Antibody variants against an Alcaligenaceae PAS domain-containing protein

The antibody Fv described here covers a patch of helices and connecting loops on a PAS domain-containing protein from Alcaligenaceae. This surface offers a loop proline, stretches of accessible backbone and a tryptophan, along with both acidic and basic side chains. All structures and effects on binding below come from computation, not from experiment.

Target sequence: MHSTIDTRMLNIAQEAALHGIGPMSLGEALTAALILNRCDWLRERGYSIAEALDRIGPEWTARLREVERQFYDDVTQARLRFTFEILPHPADSGCFTLRLLEGGQEVGGGQFSTHGKVTRFTDEQSAYDEALATGRSWLVAKQAAVFPELSQ

Starting design: VH: EVQLVQSGAEVKKPGESLKISCKGSGYTFTKFAIGWVRQMPGKGLEWMGYIGPKHLTARYSEKFKVQVTISADKSISTAYLQWSSLKASDTAMYYCARPMQVDKYGVDKEVWGQGTLVTVSS VL: DIVMTQTPLSLSVTPGQPASISCRSSQSLLSFEGENLLHWYLQKPGQSPQLLIYEASNRISGVPDRFSGSGSGTDFTLKISRVEAEDVGVYYCMQKLEFPYTFGQGTKVEIK

Folding the sequences together gives this model.
């Protein structure tokens, strides 16, 4: 059970991770910067780390570490919804299926084959490598989009 | 001098699309949010949403979330408010604003655009 | 959403007389730092809104000292000690505690 302070700080962190600090009050902006480790946000407001800790006060400073831990646990859970898999064709060693998954449900993908009509790879390893690169690129993009302000 | 200059008045029919603009100058565009405020004829002011700096992440009031798209192009320091299908009830004055921001050294002034009148008539 | 209620909605004032506008919020506007996140705006006829007073009582640079704000929590007051012709327009309070930021209905101030 989070305290009222913890709940408020988590909400500040979540809002900042989605939208940035722009319209927040000074105290909220500094709190978000400290939780999200955004020293650039502190500098934008003219604060050093020590000054920011002093400005938000001892009650909120005392909660920073636990709120940070809880927030990044929540981020990890939100990002785990995105996965991909590459399935070799059981009878065709030159064909791979990329499946892009959100919450376990296929939302995209494609075929990567040495026999393709549109794209033909020169060998099995090239087809697999491109499927893997595509899956990884998609995954990075989807996970970054969950909280756009965290990817700095 | 910090300025927000909006695109000119629009007269449209229901169902048409529209994108109005708000160009900022005299400041670092990506440091500040830009918000949009609606004023219906003879009525008060309503915040519609804002676009955050740097990553261009939009936030919407629930009332407007489905009705409009807020975006920006940081390369030309311009924010946008966009409808895919206008309704007669969208007839209003629309303002952009750079909200006041407090920092260690003082207060960065809140700045408003001149407004864009949108008239949607059947 | 936080509801902001202004009274009166219209005010007709003899030049040189004081005016007072009340603003009430549906919940406290005190931040965790003890700041009242309540702002006052003036929209002169045909113009964009302009911020007059931020955080209940702080005048924006260039705003005459005949304007003063007071109050805390849920009850706020804007006072004009001597109304002048240039003060005509619609006055709004706005809360900035939580999004969406919400305005009062407006108070139209006219010269009699």

Antibody residues are labelled heavy or light and numbered sequentially along each chain, while residues with no chain label belong to the target. Each step alters the working design, meaning the best one so far, and is judged against it.

Step 1 is heavy G52->A / light Y101->W. The glycine, in CDR-H2, grazes H19, and the tyrosine, in CDR-L3, rests on P23. The variant is predicted to bind better and becomes the working design. Both new residues keep the same partners, and heavy H55 gains a hydrogen bond to E149. A broader ring may cover the proline better, or alanine may steady CDR-H2, but the two effects cannot be separated.

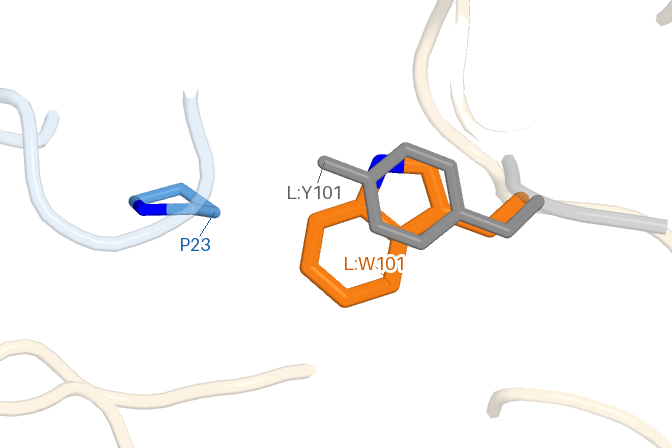
Light Y101->W beside P23, with the old side chain in gray, the new one in orange and the target in blue. Here and below, any dashes link polar atoms that lie close in one sampled model; the text follows the consensus of the predictions, so the two can differ.

Step 2 tries heavy A58->L / heavy Q101->D. The alanine lies at the edge of H19, and the glutamine, in CDR-H3, leans on R45. Binding is predicted to be much worse. The variant cannot be placed reliably on the target, so its contacts are unknown. An acid near arginine looks attractive, but aspartate may be too short to keep the packing, or leucine may crowd H19.

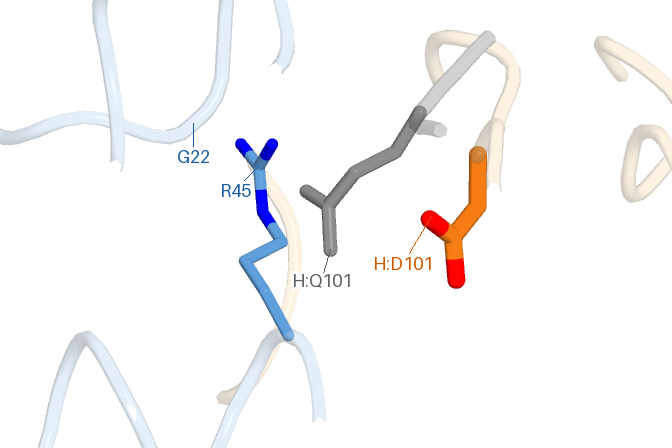
Heavy Q101->D near G22 and R45, overlaid on the earlier design's pose.

Step 3 makes heavy H55->N / heavy T57->H in CDR-H2. The original histidine packs and hydrogen-bonds with E149, while the threonine brushes L18, H19, P148 and E149. Predicted binding hardly moves, and neither substitution is kept. Asparagine preserves the E149 contacts, and the new histidine lies against L18 and H19, bonding to the L18 backbone. These added contacts bring no evident benefit.

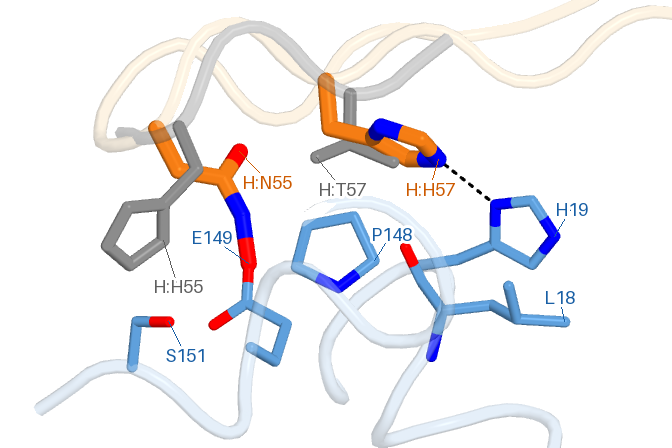
Heavy H55->N / heavy T57->H with L18, H19, P148 and E149.

In step 4 the substitutions are heavy R59->Q / heavy V102->W. The arginine forms a salt bridge with E15 and lies along H19. The valine sits against L26, with its backbone hydrogen-bonded to R45. The pair is computed to be strongly unfavorable, and no dependable model of the complex results. Glutamine cannot supply the charge that pairs with E15, and tryptophan may be too bulky beside L26, so either could be responsible.

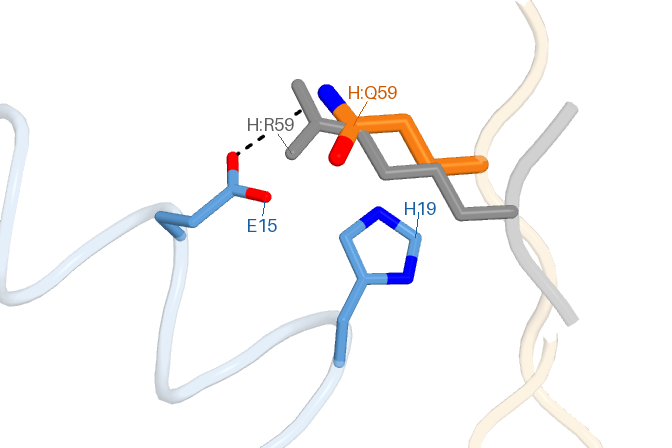
Heavy R59->Q next to E15 and H19.

Step 5 combines heavy Q101->E / light F32->E. The glutamine contacts R45, and the phenylalanine, in CDR-L1, nestles among G27, E28, I56 and W60. This is predicted to diminish binding sharply, leaving the bound arrangement uncertain. A carboxylate plausibly fares poorly between nonpolar side chains and the acidic E28, though the heavy-chain substitution may also contribute.

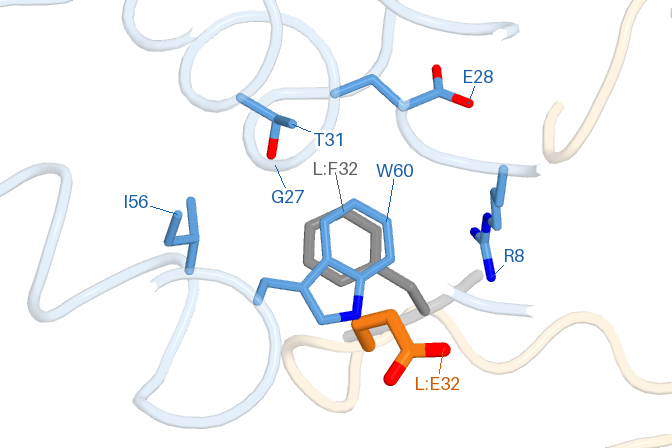
Light F32->E among G27, E28, I56 and W60.

Step 6 is light L97->I, at a CDR-L3 position that only skims E28. The computed effect is neutral, so leucine stays. Isoleucine makes a similarly faint contact, now with R8, which suggests that the position is peripheral.

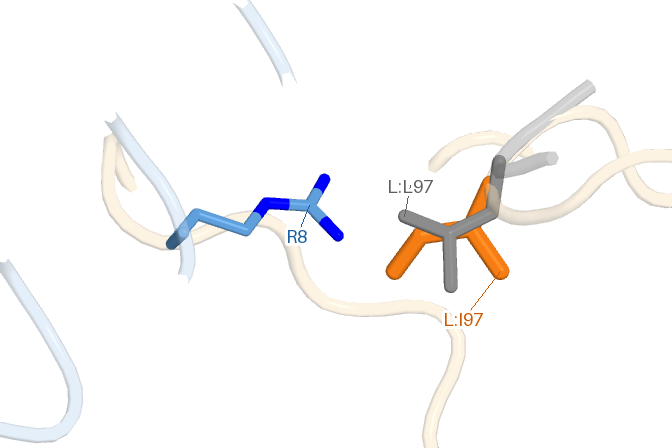
Light L97->I near R8.

Step 7 introduces light S31->D / light F32->Y. The serine has no lasting contact with the target, whereas the phenylalanine meets G27, E28, I56 and W60. The variant is predicted to bind worse. Its placement is too uncertain to show new contacts, but the tyrosine hydroxyl may be awkward to bury, or the aspartate may be repelled by E28.

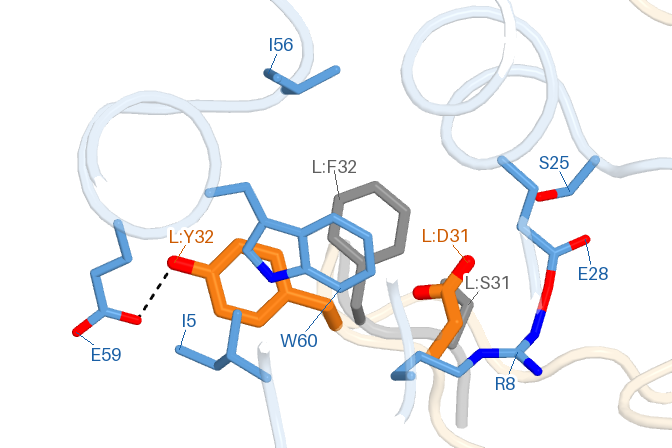
Light S31->D / light F32->Y with R8, E28, I56 and W60.

Step 8, heavy T57->S, removes a methyl group from the residue in loose contact with L18, H19, P148 and E149. Binding is predicted to stay about the same, and the working design keeps threonine. Serine hydrogen-bonds to the L18 backbone, as histidine does in step 3, so that bond alone seems to add little.

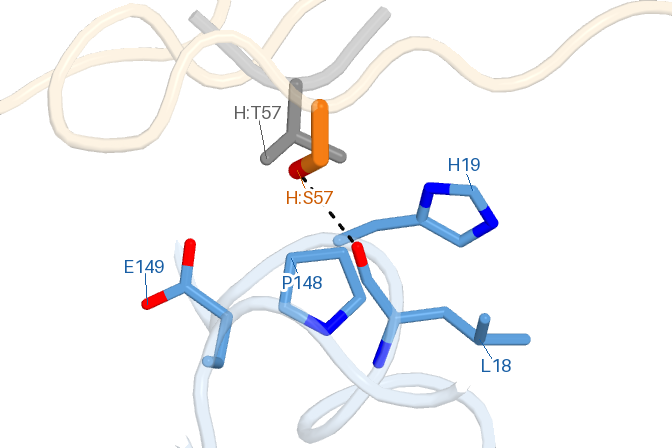
Heavy T57->S beside L18, H19, P148 and E149.

Step 9 is light F32->L, replacing the ring that lies against G27, E28, I56 and W60. The substitution is computed to make little difference and is not carried forward. Leucine contacts R8 and W60, and heavy A52 settles onto H19. Taken with steps 5 and 7, this suggests that nonpolar character matters more here than aromaticity.

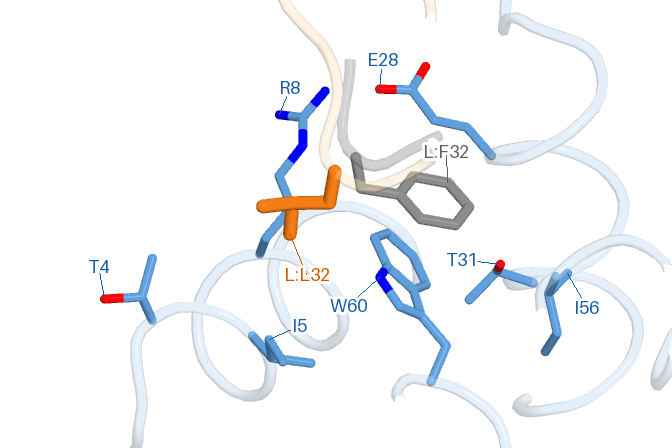
Light F32->L among R8, E28, I56 and W60.

Step 10 pairs heavy Y50->V / heavy V102->F. The tyrosine, in CDR-H2, covers H19 and P23, and the original valine abuts L26. Together the substitutions are predicted to diminish binding greatly, with no trustworthy structure to inspect. Removing the tyrosine ring may leave P23 partly uncovered, and phenylalanine, like tryptophan in step 4, may overfill the space by L26.

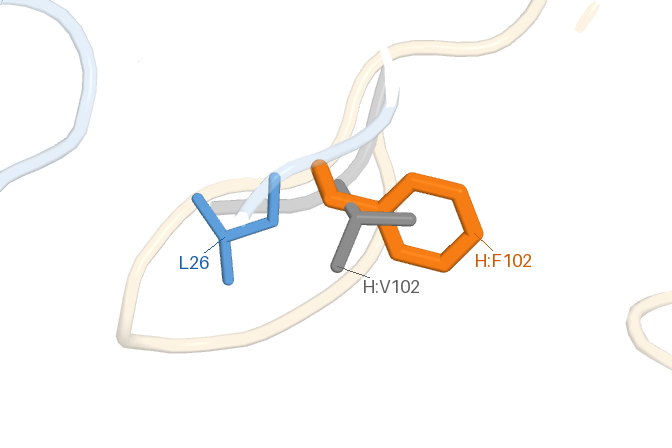
Heavy V102->F next to L26.

Step 11 is light E33->D. The glutamate, in CDR-L1, forms a salt bridge with R55, touches G27 and hydrogen-bonds to that glycine's backbone. Shortening it is predicted to boost binding greatly, and the variant becomes the working design. Aspartate keeps the salt bridge but gives up the G27 contacts in this model. Elsewhere, heavy A52 closes onto H19, heavy H55 meets P148, and heavy T57 bonds to the L18 backbone. The shorter acid may let the whole Fv sit more snugly while still pairing with R55.

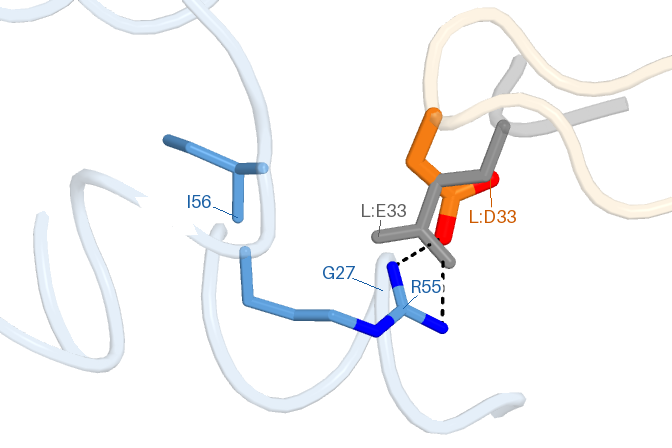
Light E33->D with G27, R55 and I56.

Step 12 makes heavy K54->A / light D33->E. The lysine sits near the similarly charged R38, and the aspartate pairs with R55. The result is computed to be highly unfavorable. Alanine makes no stable contact, and glutamate reaches R55 and G27, but heavy T57 loses a hydrogen bond to H19 and heavy Q101 comes away from G22. Since this reverses step 11, the longer acid is the likely cause, and any relief of repulsion at R38 does not make up for it.

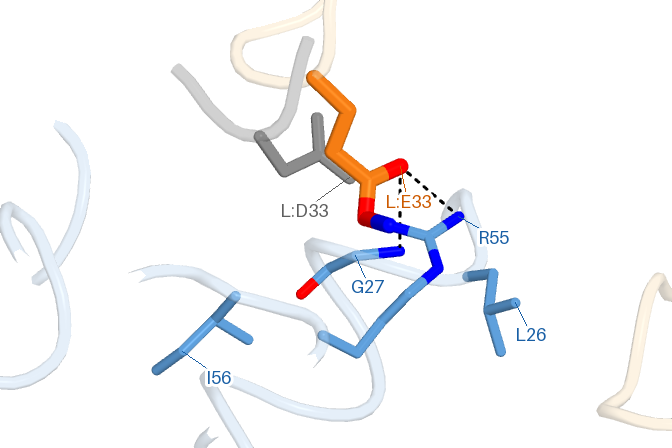
Light D33->E near L26, G27, R55 and I56.

Step 13 tries heavy Y50->N / heavy K104->V. The tyrosine lies over H19 and P23. The lysine, in CDR-H3, runs along G46 and Y47, forms a salt bridge with E51 and shares a backbone hydrogen bond with R45. This variant is predicted to bind far worse. Valine retains the backbone bond and the packing but not the salt bridge, and asparagine scarcely reaches P23. The missing charge and the missing ring are both plausible causes.

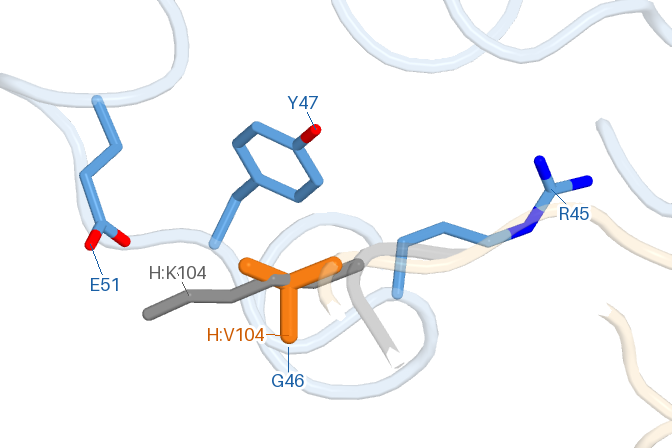
Heavy K104->V beside R45, G46, Y47 and E51.

Step 14 is heavy Y50->R / light D33->R, replacing the ring on H19 and P23 and the acid paired with R55. A large loss of binding is predicted, and the model gives no reliable bound position. Arginine facing R55 would probably be repelled, and the other arginine may be a poor substitute for a ring against proline.

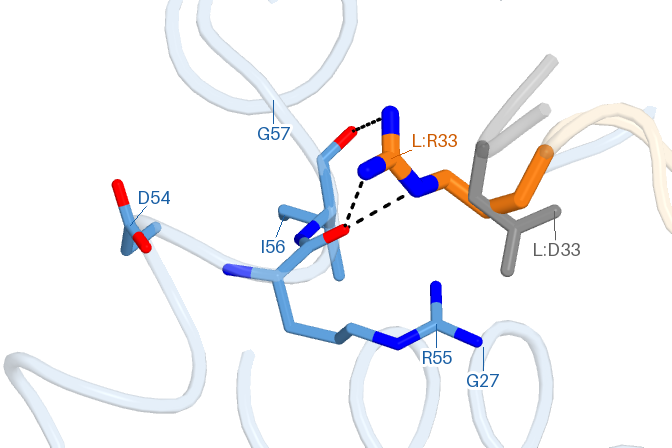
Light D33->R with G27, D54, R55 and I56.

Step 15 changes CDR-H3 with heavy P99->I / heavy D103->T. The proline makes no consistent target contact, and the aspartate rests against R45. The pair is computed to be favorable and is kept. Isoleucine just reaches P23, and threonine stays on R45. In addition, heavy A33 meets P23, heavy T57 presses on L18, and heavy K54 forms a salt bridge with E149. These scattered gains suggest a small shift in how the loops sit, which cannot be assigned to either substitution alone.

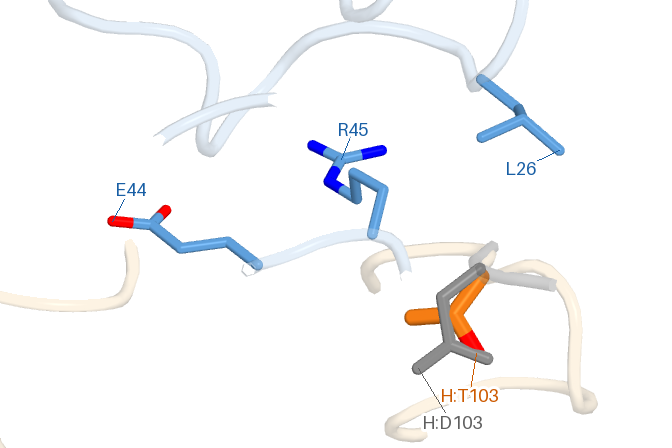
Heavy D103->T near L26, E44 and R45.

The best design of the series carries heavy G52->A / heavy P99->I / heavy D103->T / light E33->D / light Y101->W. It is predicted to bind far better than the start, and its interface is modelled with moderate confidence.

Final design: VH: EVQLVQSGAEVKKPGESLKISCKGSGYTFTKFAIGWVRQMPGKGLEWMGYIAPKHLTARYSEKFKVQVTISADKSISTAYLQWSSLKASDTAMYYCARIMQVTKYGVDKEVWGQGTLVTVSS VL: DIVMTQTPLSLSVTPGQPASISCRSSQSLLSFDGENLLHWYLQKPGQSPQLLIYEASNRISGVPDRFSGSGSGTDFTLKISRVEAEDVGVYYCMQKLEFPWTFGQGTKVEIK

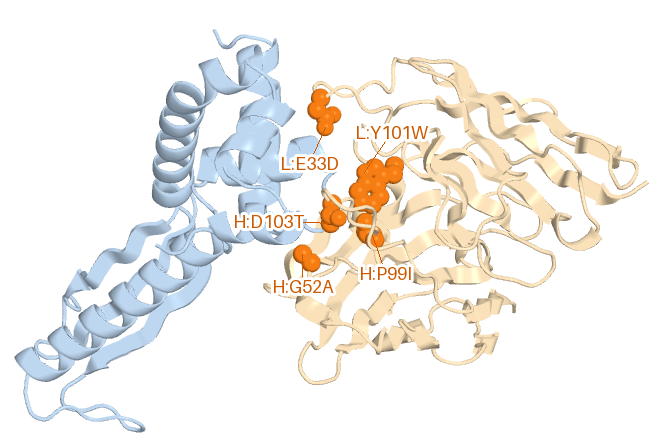
The whole final complex, with the target in pale blue, the antibody in pale orange and side chains that differ from the start as orange spheres.

On this target, the predictions most clearly favor a short acid at light 33. In the final model this aspartate pairs with R55 alongside light E35 and also bonds to the G27 backbone. They favor aromatic cover for P23 from heavy Y50 and light W101, and a nonpolar residue, phenylalanine or leucine, at light 32 against W60. Along L26 and R45, the preferred CDR-H3 has uncharged residues of modest size in heavy Q101, V102 and T103. Heavy R59 and heavy K104 supply positive charge opposite E15 and E51. Heavy 55, heavy 57 and light 97 tolerate the alternatives tried.

The predictions argue against a longer or positive side chain at light 33. They also disfavor variants with a polar group at light 32, an acid at heavy 101, a large aromatic at heavy 102, no ring at heavy 50, or no charge at heavy 59 or heavy 104. These latter cautions rest on paired substitutions, so each position's share remains uncertain.